Client: What stands out at this site on the copper chaperone PCu(A)C from Oceanospirillaceae?

Consultant: A histidine on one of its strands, a polar side chain among methionines and other greasy residues.

Client: Here is the target: MPSFSRFAAPLLASLLCVAGPALAEVTVSDAYARAVPPGQSNSAAFLVIRNDADEAVRLIDAASDSAGVVELHTHSEQDGVLKMRRIDAIEIPGRGEHSLAPGADHLMLIGLTRVLSEGDSIGLSLEFSDGQRLQLDVPVKSIMATMQGMQNGHQHHAE

And the starting 64-residue minibinder: EEEDEEDEEYEFLDALSMLYIMYKKYMKNGGDEEKIEKVEQLYRELEKTRDASDVIEFYKEFKQ

The predicted pose of the binder on its target:
């Protein structure tokens, strides 16, 4: 006797939400490298790092396929002008973010192995104090292109 | 005492950052066209000459 029962099996929407612990990790947004004229040996890169963990983490190293060395730098003002200097680490606060920006903390690309022209991309790797590593493809932008973006009233970064 | 070539390249990159900072400020202040044009002029001269002197001088006025 085939079991032609009126048994309507309940719709089992097996939405398997395996809510594993959210892995506390860093993420990057708004990354770019600065285009520079041919003949320059060095350039810089900028980005925003977000840290979703409760504890602060430090960016401690970086590298690029387009530079011999990548250094962590900051700016200070001396006699009314900006001067960059090397630093050992950049802290990203727990549950927060930190911007690497012109006039602030940034990455120096030292010993460029190719000309960095607007429209290019470079590889950039970041290493953090907790062992996390990120690999990024970073667009190259001229300072004029970034300034023209502000003229169009683009407001992703107010202030 | 560091190598002069390294200081010139850092100074050029610092000048670019100073131009960016000034441009950003003038755009926020209601788009001060005269100052924006000046910053763009300074950028073109810096790129051509690689000499940061005029950018530095204007930046000092910008700060105070």
């Amino acid at each position: 006797m085939p079991s032609f029962s009126r048994f309507a099996a309940p719709l089992l929407a097996s939405l398997l939400c395996v809510a594993g612990p959210a892995l506390a990790e860093v993420t990057v947004s708004d990354a770019y490298a600065r285009a520079v004229p041919p003949g320059q040996s060095n350039s810089a890169a900028f980005l925003v790092i977000r840290n979703d963990a409760d504890e602060a983490v430090r960016l401690i190293d970086a590298a690029s396929d387009s530079a011999g060395v990548v250094e962590l730098h900051t700016h200070s003002e001396q006699d009314g002008v900006l001067k960059m200097r090397r630093i050992d680490a950049i802290e990203i606060p727990g549950r927060g973010e930190h911007s690497l920006a012109p006039g602030a903390d940034h990455l120096m690309l030292i010993g460029l192995t190719r000309v960095l022209s607007e429209g290019d991309s470079i590889g950039l790797s970041l290493e953090f104090s907790d062992g996390q590593r990120l690999q990024l493809d970073v667009p190259v932008k001229s300072i004029m292109a970034t300034m023209q973006g502000m003229q169009n009233g683009h407001q992703h970064h107010a202030e | 005492e560091e190598e002069d070539e390294e200081d010139e390249e850092y100074e050029f990159l610092d000048a670019l950052s100073m131009l960016y900072i000034m441009y950003k400020k003038y755009m926020k202040n209601g788009g001060d066209e005269e100052k924006i044009e000046k910053v763009e002029q300074l950028y073109r001269e810096l790129e051509k000459t690689r000499d940061a002197s005029d950018v530095i001088e204007f930046y000092k006025e910008f700060k105070q």

Consultant: Its first helix makes most of the contacts, including one to that histidine, target His75. All structures here, and all gains or losses in binding, are computed rather than measured.

Client: Suppose the binder takes glutamate 8 to arginine and leucine 13 to methionine. Glu8 has no steady contact, while Leu13 rests on target Asn42, Ser43 and Met108. Is that an upgrade?

Consultant: More of a predicted wash, so the starting design stays. Arg8 finds no partner either. Met13 keeps Ser43 and trades the other two for target Arg34, perhaps an even exchange between similarly sized greasy residues.

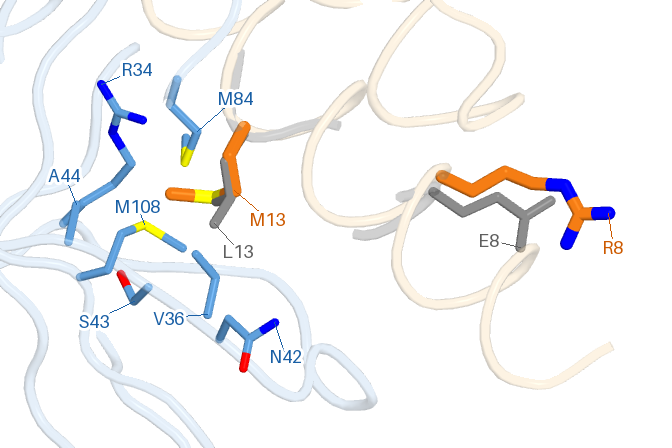
Leucine 13 to methionine and glutamate 8 to arginine, with target Arg34, Ser43 and Met108; old side chains are gray, new ones orange and target residues blue. Each close-up shows one of several predicted models, with close polar atoms joined by dashes; the discussion ignores those that don't recur across predictions.

Client: Would leucine 13 to tryptophan, aspartate 14 to glutamate and lysine 63 to leucine tighten or loosen the grip? Binder Asp14 hydrogen-bonds to target His75 and the Met84 backbone, and Lys63 forms a salt bridge with target Glu77.

Consultant: Loosen it greatly, by prediction. Trp13 spreads onto target Ala44 and Met84, and Glu14 pairs with target Lys83, but the His75 bond and Glu77 bridge disappear. Those losses may outweigh the added packing.

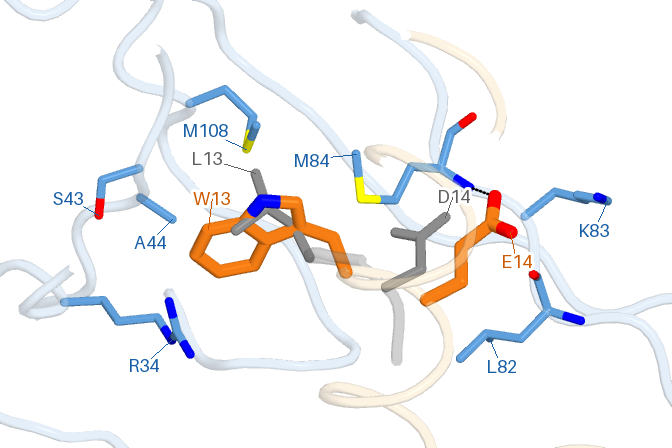
Leucine 13 to tryptophan and aspartate 14 to glutamate, with target Arg34, Lys83 and Met84.

Client: How does phenylalanine 12 to threonine with leucine 16 to tryptophan compare with the best design so far? Phe12 lies against target Pro37 and Gln40, Leu16 against target Arg34 and Ile143.

Consultant: It is predicted to fall far short, and no reliable bound arrangement emerges. Losing a ring against the proline could hurt, as could crowding from tryptophan, but that is conjecture.

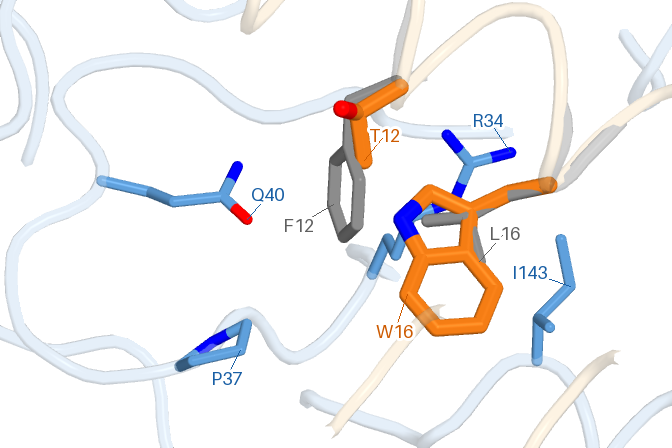
Leucine 16 to tryptophan and phenylalanine 12 to threonine, with target Arg34, Pro37, Gln40 and Ile143.

Client: Would glutamate 8 to arginine with isoleucine 21 to valine make the binder better? Glu8 has no lasting partner, and Ile21 touches target Leu82.

Consultant: Yes, the prediction improves, and both edits carry forward. Arg8 remains unengaged, while Val21 only grazes target Leu82, Pro102 and Gly103. A smaller side chain may let the helix settle, though the contacts offer no clear explanation.

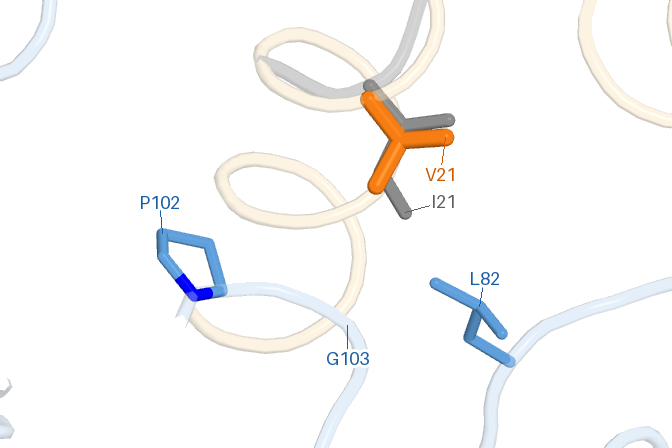
Isoleucine 21 to valine, with target Leu82, Pro102 and Gly103.

Client: Do methionine 18 to tyrosine, methionine 27 to asparagine and arginine 50 to tyrosine weaken or strengthen the grip? On the target, Met18 touches Val81 and Leu82, Met27 touches Gln151 and His154, and Arg50 touches Pro37.

Consultant: They are expected to weaken it. Tyr18 and Asn27 add hydrogen bonds to the backbones of target Leu82 and Met150, and Tyr50 keeps Pro37. However, binder Ile56 and Tyr59 lose target Val81 and Gly80, so the bulkier Tyr18 may be nudging the third helix away.

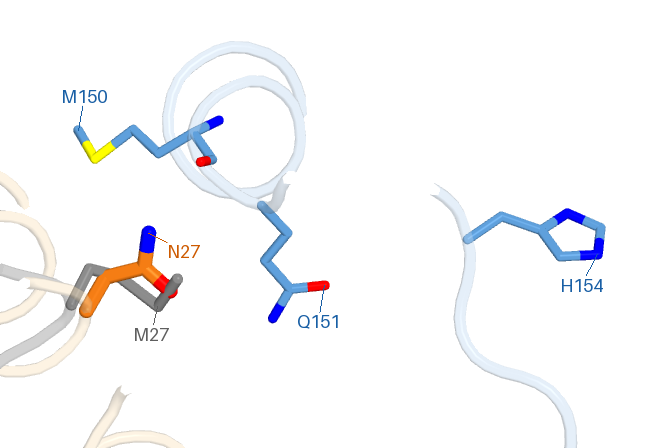
Methionine 27 to asparagine, with target Met150, Gln151 and His154.

Client: Suppose we try aspartate 14 to leucine and serine 17 to valine. Asp14 bonds to target His75, and Ser17 sits against target Pro102. An upgrade?

Consultant: No, a large predicted downgrade. Leu14 contacts target Leu82, Lys83 and Met84, and Val17 moves against His75 and Leu82. Neither side chain can hydrogen-bond, which may leave the histidine covered without a polar partner.

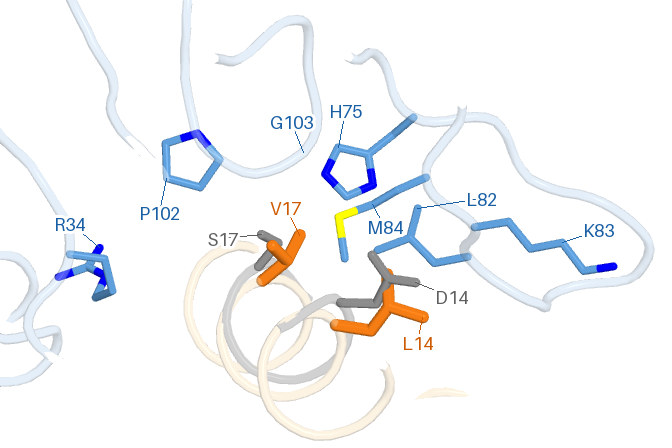
Aspartate 14 to leucine and serine 17 to valine, with target His75, Leu82, Met84 and Pro102.

Client: Would valine 21 to phenylalanine, isoleucine 56 to valine and lysine 63 to isoleucine tighten or loosen things? Val21 brushes target Leu82, Ile56 meets target Val81, and Lys63 pairs with target Glu77.

Consultant: The modelled grip is much looser. Phe21 finds no stable contact, Val56 keeps Val81, and Ile63 reaches only target Gly80. The missing salt bridge and a poorly accommodated ring are both plausible causes.

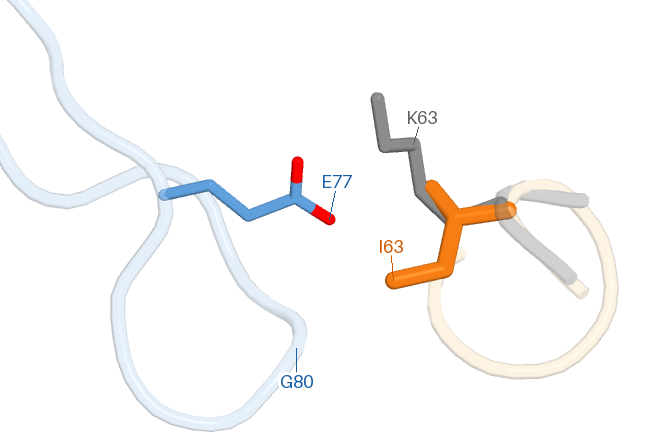
Lysine 63 to isoleucine, with target Glu77 and Gly80.

Client: Evaluate glutamate 9 to glutamine, leucine 16 to serine and tyrosine 20 to valine. On the target, Glu9 bonds to Ser41 and Asn42, Leu16 touches Arg34 and Ile143, and Tyr20 touches Pro102, Ile143 and Met150.

Consultant: This mutant is predicted to outperform the best design so far and replaces it. Gln9 bonds to the backbones of target Gly39, Ser41 and Asn42, and to Gln40. Ser16 retains only Arg34, and Val20 only Pro102. An amide both donates and accepts hydrogen bonds, which may suit that loop, but the two smaller residues could also deserve credit.

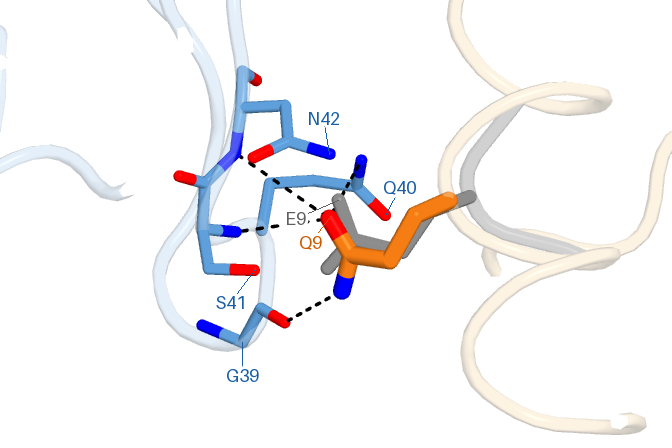
Glutamate 9 to glutamine, with target Gly39, Gln40, Ser41 and Asn42.

Client: Would tyrosine 10 to arginine, phenylalanine 12 to tyrosine and aspartate 14 to serine make it better? On the target, Tyr10 covers Met84 and Met108, Phe12 meets Pro37 and Gln40, and Asp14 bonds to His75 and Met84.

Consultant: No, it looks far worse in the predictions. Tyr12 keeps the same partners, but Arg10 has no steady contact and Ser14 hardly reaches the target. Uncovering the methionines and losing the aspartate's bonds probably both cost something.

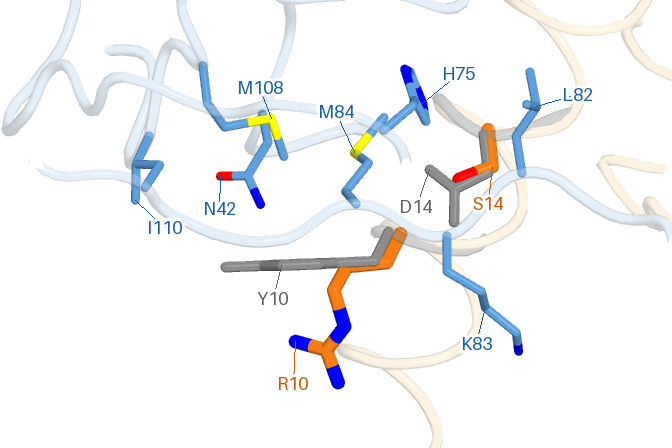
Tyrosine 10 to arginine and aspartate 14 to serine, with target His75, Met84 and Met108.

Client: Do glutamate 47 to alanine and glutamate 61 to alanine weaken or strengthen the grip? Glu47 touches target Pro37, and Glu61 has no regular partner.

Consultant: Neither, by prediction, so they are not kept. Ala47 just skims Pro37 and Ala61 stays clear, suggesting that these acids contribute little.

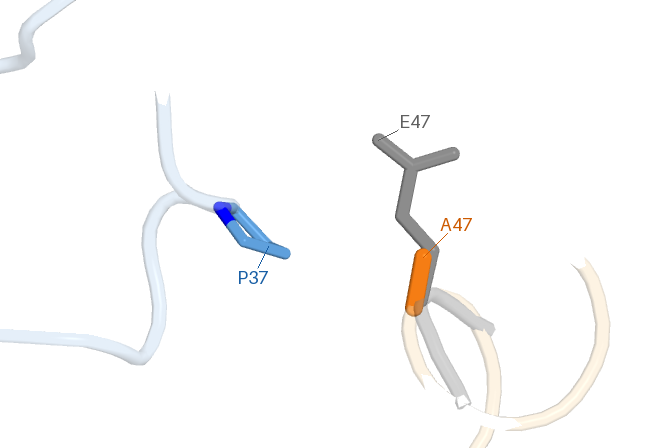
Glutamate 47 to alanine, with target Pro37.

Client: Suppose glutamate 47 to alanine, at that same proline, comes with lysine 28 to glutamate. Lys28 has no steady contact. Is that an upgrade?

Consultant: The computed result is a wash. Ala47 again grazes target Pro37, and Glu28 engages nothing, which probably explains why reversing its charge matters little.

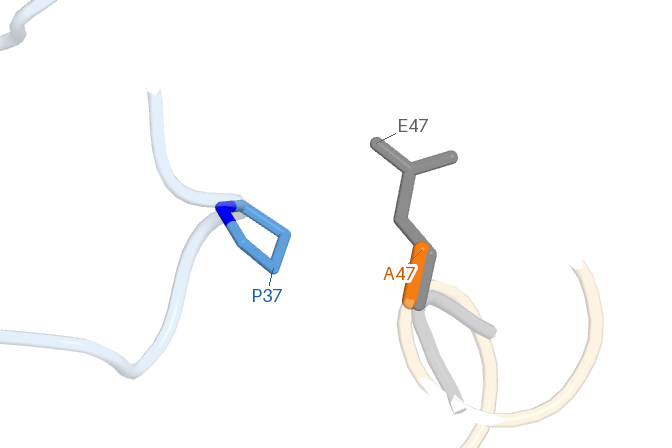
Glutamate 47 to alanine, beside target Pro37.

Client: Would methionine 27 to valine with lysine 28 to glutamate tighten or loosen it? Met27 rests on target Gln151, while Lys28 is free.

Consultant: Neither is expected. Val27 still reaches Gln151 and Glu28 stays free, so a shorter greasy residue seems adequate at this edge.

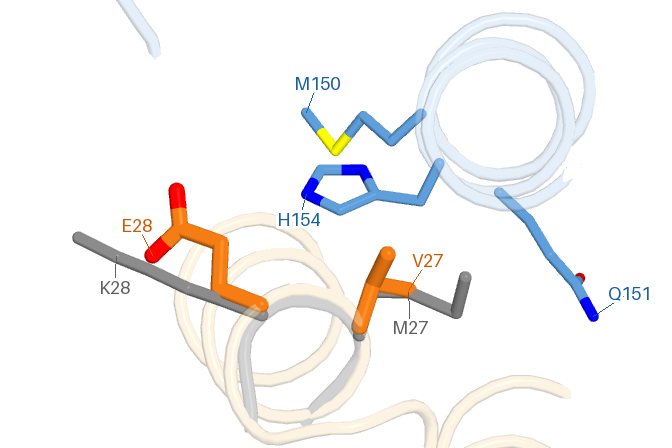
Methionine 27 to valine and lysine 28 to glutamate, with target Met150, Gln151 and His154.

Client: Evaluate leucine 13 to methionine with lysine 28 to glutamate, the latter again outside the interface. Leu13 touches target Asn42, Ser43 and Met108, and its backbone bonds to target Arg34.

Consultant: The prediction matches the best design so far, which stays. Met13 settles against target Arg34, Ser43 and Ala44, apparently filling the space about as well as leucine.

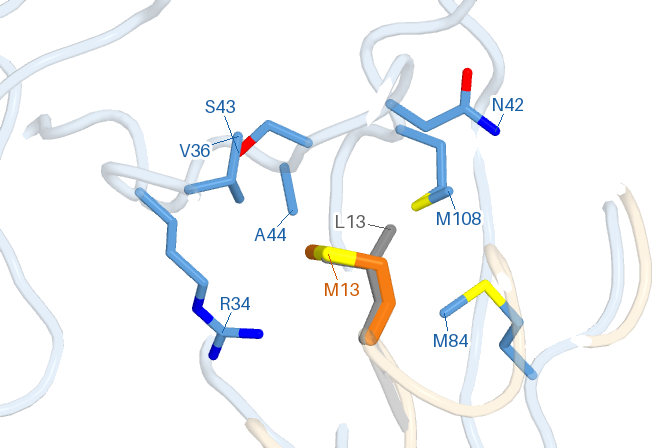
Leucine 13 to methionine, with target Arg34, Ser43, Ala44 and Met108.

Client: Would leucine 13 to lysine and arginine 50 to alanine improve the binder? Leu13 has those same partners, and Arg50 bonds to the backbone of target Gly39.

Consultant: No, it is predicted to be much worse, with no dependable placement on the target. A positive charge between target Arg34 and Met108 could be unwelcome, though the loss of binder Arg50 may contribute.

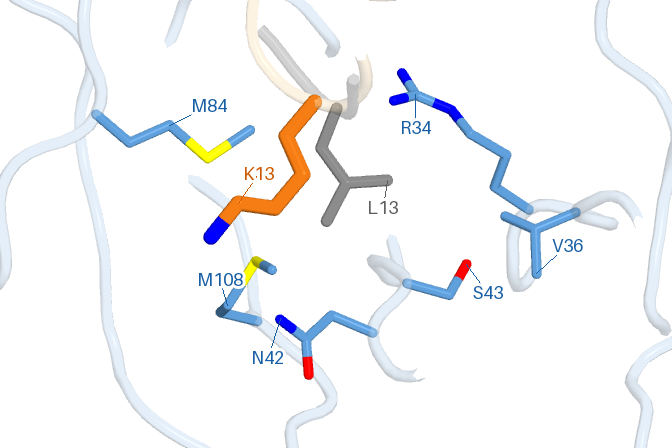
Leucine 13 to lysine, with target Arg34, Ser43 and Met108.

Client: Do glutamate 40 to histidine and arginine 50 to glutamine weaken or strengthen the grip? Binder Glu40 touches target Met144, and Arg50 bonds to target Gly39.

Consultant: The predicted grip is essentially unchanged, so neither is kept. His40 adds target Met147, and Gln50 bonds to target Gln40, but binder Gln9 loses its bonds to target Gly39 and Gln40. The gains and losses may cancel.

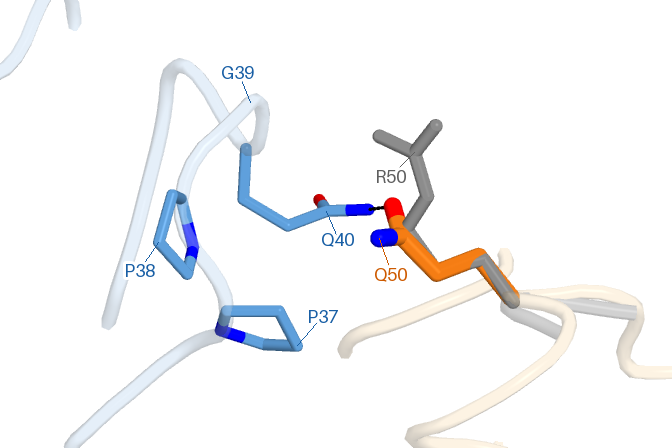
Arginine 50 to glutamine, with target Pro37, Gly39 and Gln40.

Client: Suppose we take aspartate 14 to asparagine and valine 21 to threonine. Asp14 bonds to target His75 and Met84 and lies against Lys83, while Val21 brushes target Leu82. An upgrade?

Consultant: No, a large predicted downgrade. Asn14 keeps both hydrogen bonds but loses Lys83, and Thr21 makes the same faint contacts as valine. Position 14 may need aspartate's charge as well as its length, since the glutamate mutant also does badly. Yet position 14 never changes alone, and a hydroxyl near Leu82 could hurt too.

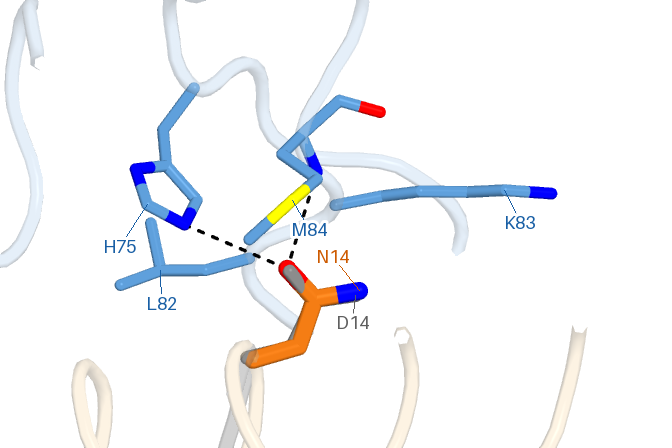
Aspartate 14 to asparagine, with target His75, Lys83 and Met84.

Client: Which design is best overall?

Consultant: The one carrying glutamate 8 to arginine, glutamate 9 to glutamine, leucine 16 to serine, tyrosine 20 to valine and isoleucine 21 to valine. It is predicted to bind far better than the start, with a confidently modelled interface.

Its sequence: EEEDEEDRQYEFLDASSMLVVMYKKYMKNGGDEEKIEKVEQLYRELEKTRDASDVIEFYKEFKQ

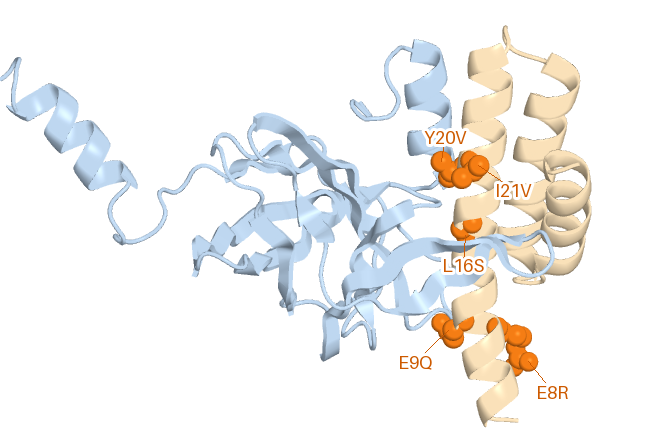
The whole final complex, with the target pale blue, the binder pale orange and side chains that differ from the start as orange spheres.

Client: So what does this target want from a binder?

Consultant: The predictions favor a first helix with Asp14 facing target His75, Lys83 and Met84, and leucine or methionine at 13 over target Ser43. Around these, they favor aromatic Tyr10 on the target's methionines, Phe12 on its Pro37, Gln9 bonding to its Gly39 to Asn42 stretch, and modest side chains at 16, 20 and 21. The third helix contributes greasy contacts at target Val81 and Lys63 for target Glu77.

Binder positions 8, 28, 47 and 61 appear tolerant. Because the edits come in groups, the warnings are inferences: avoid replacing Asp14, putting a charge at 13, placing large rings at 13, 16, 18 or 21, or giving up the salt bridge at 63.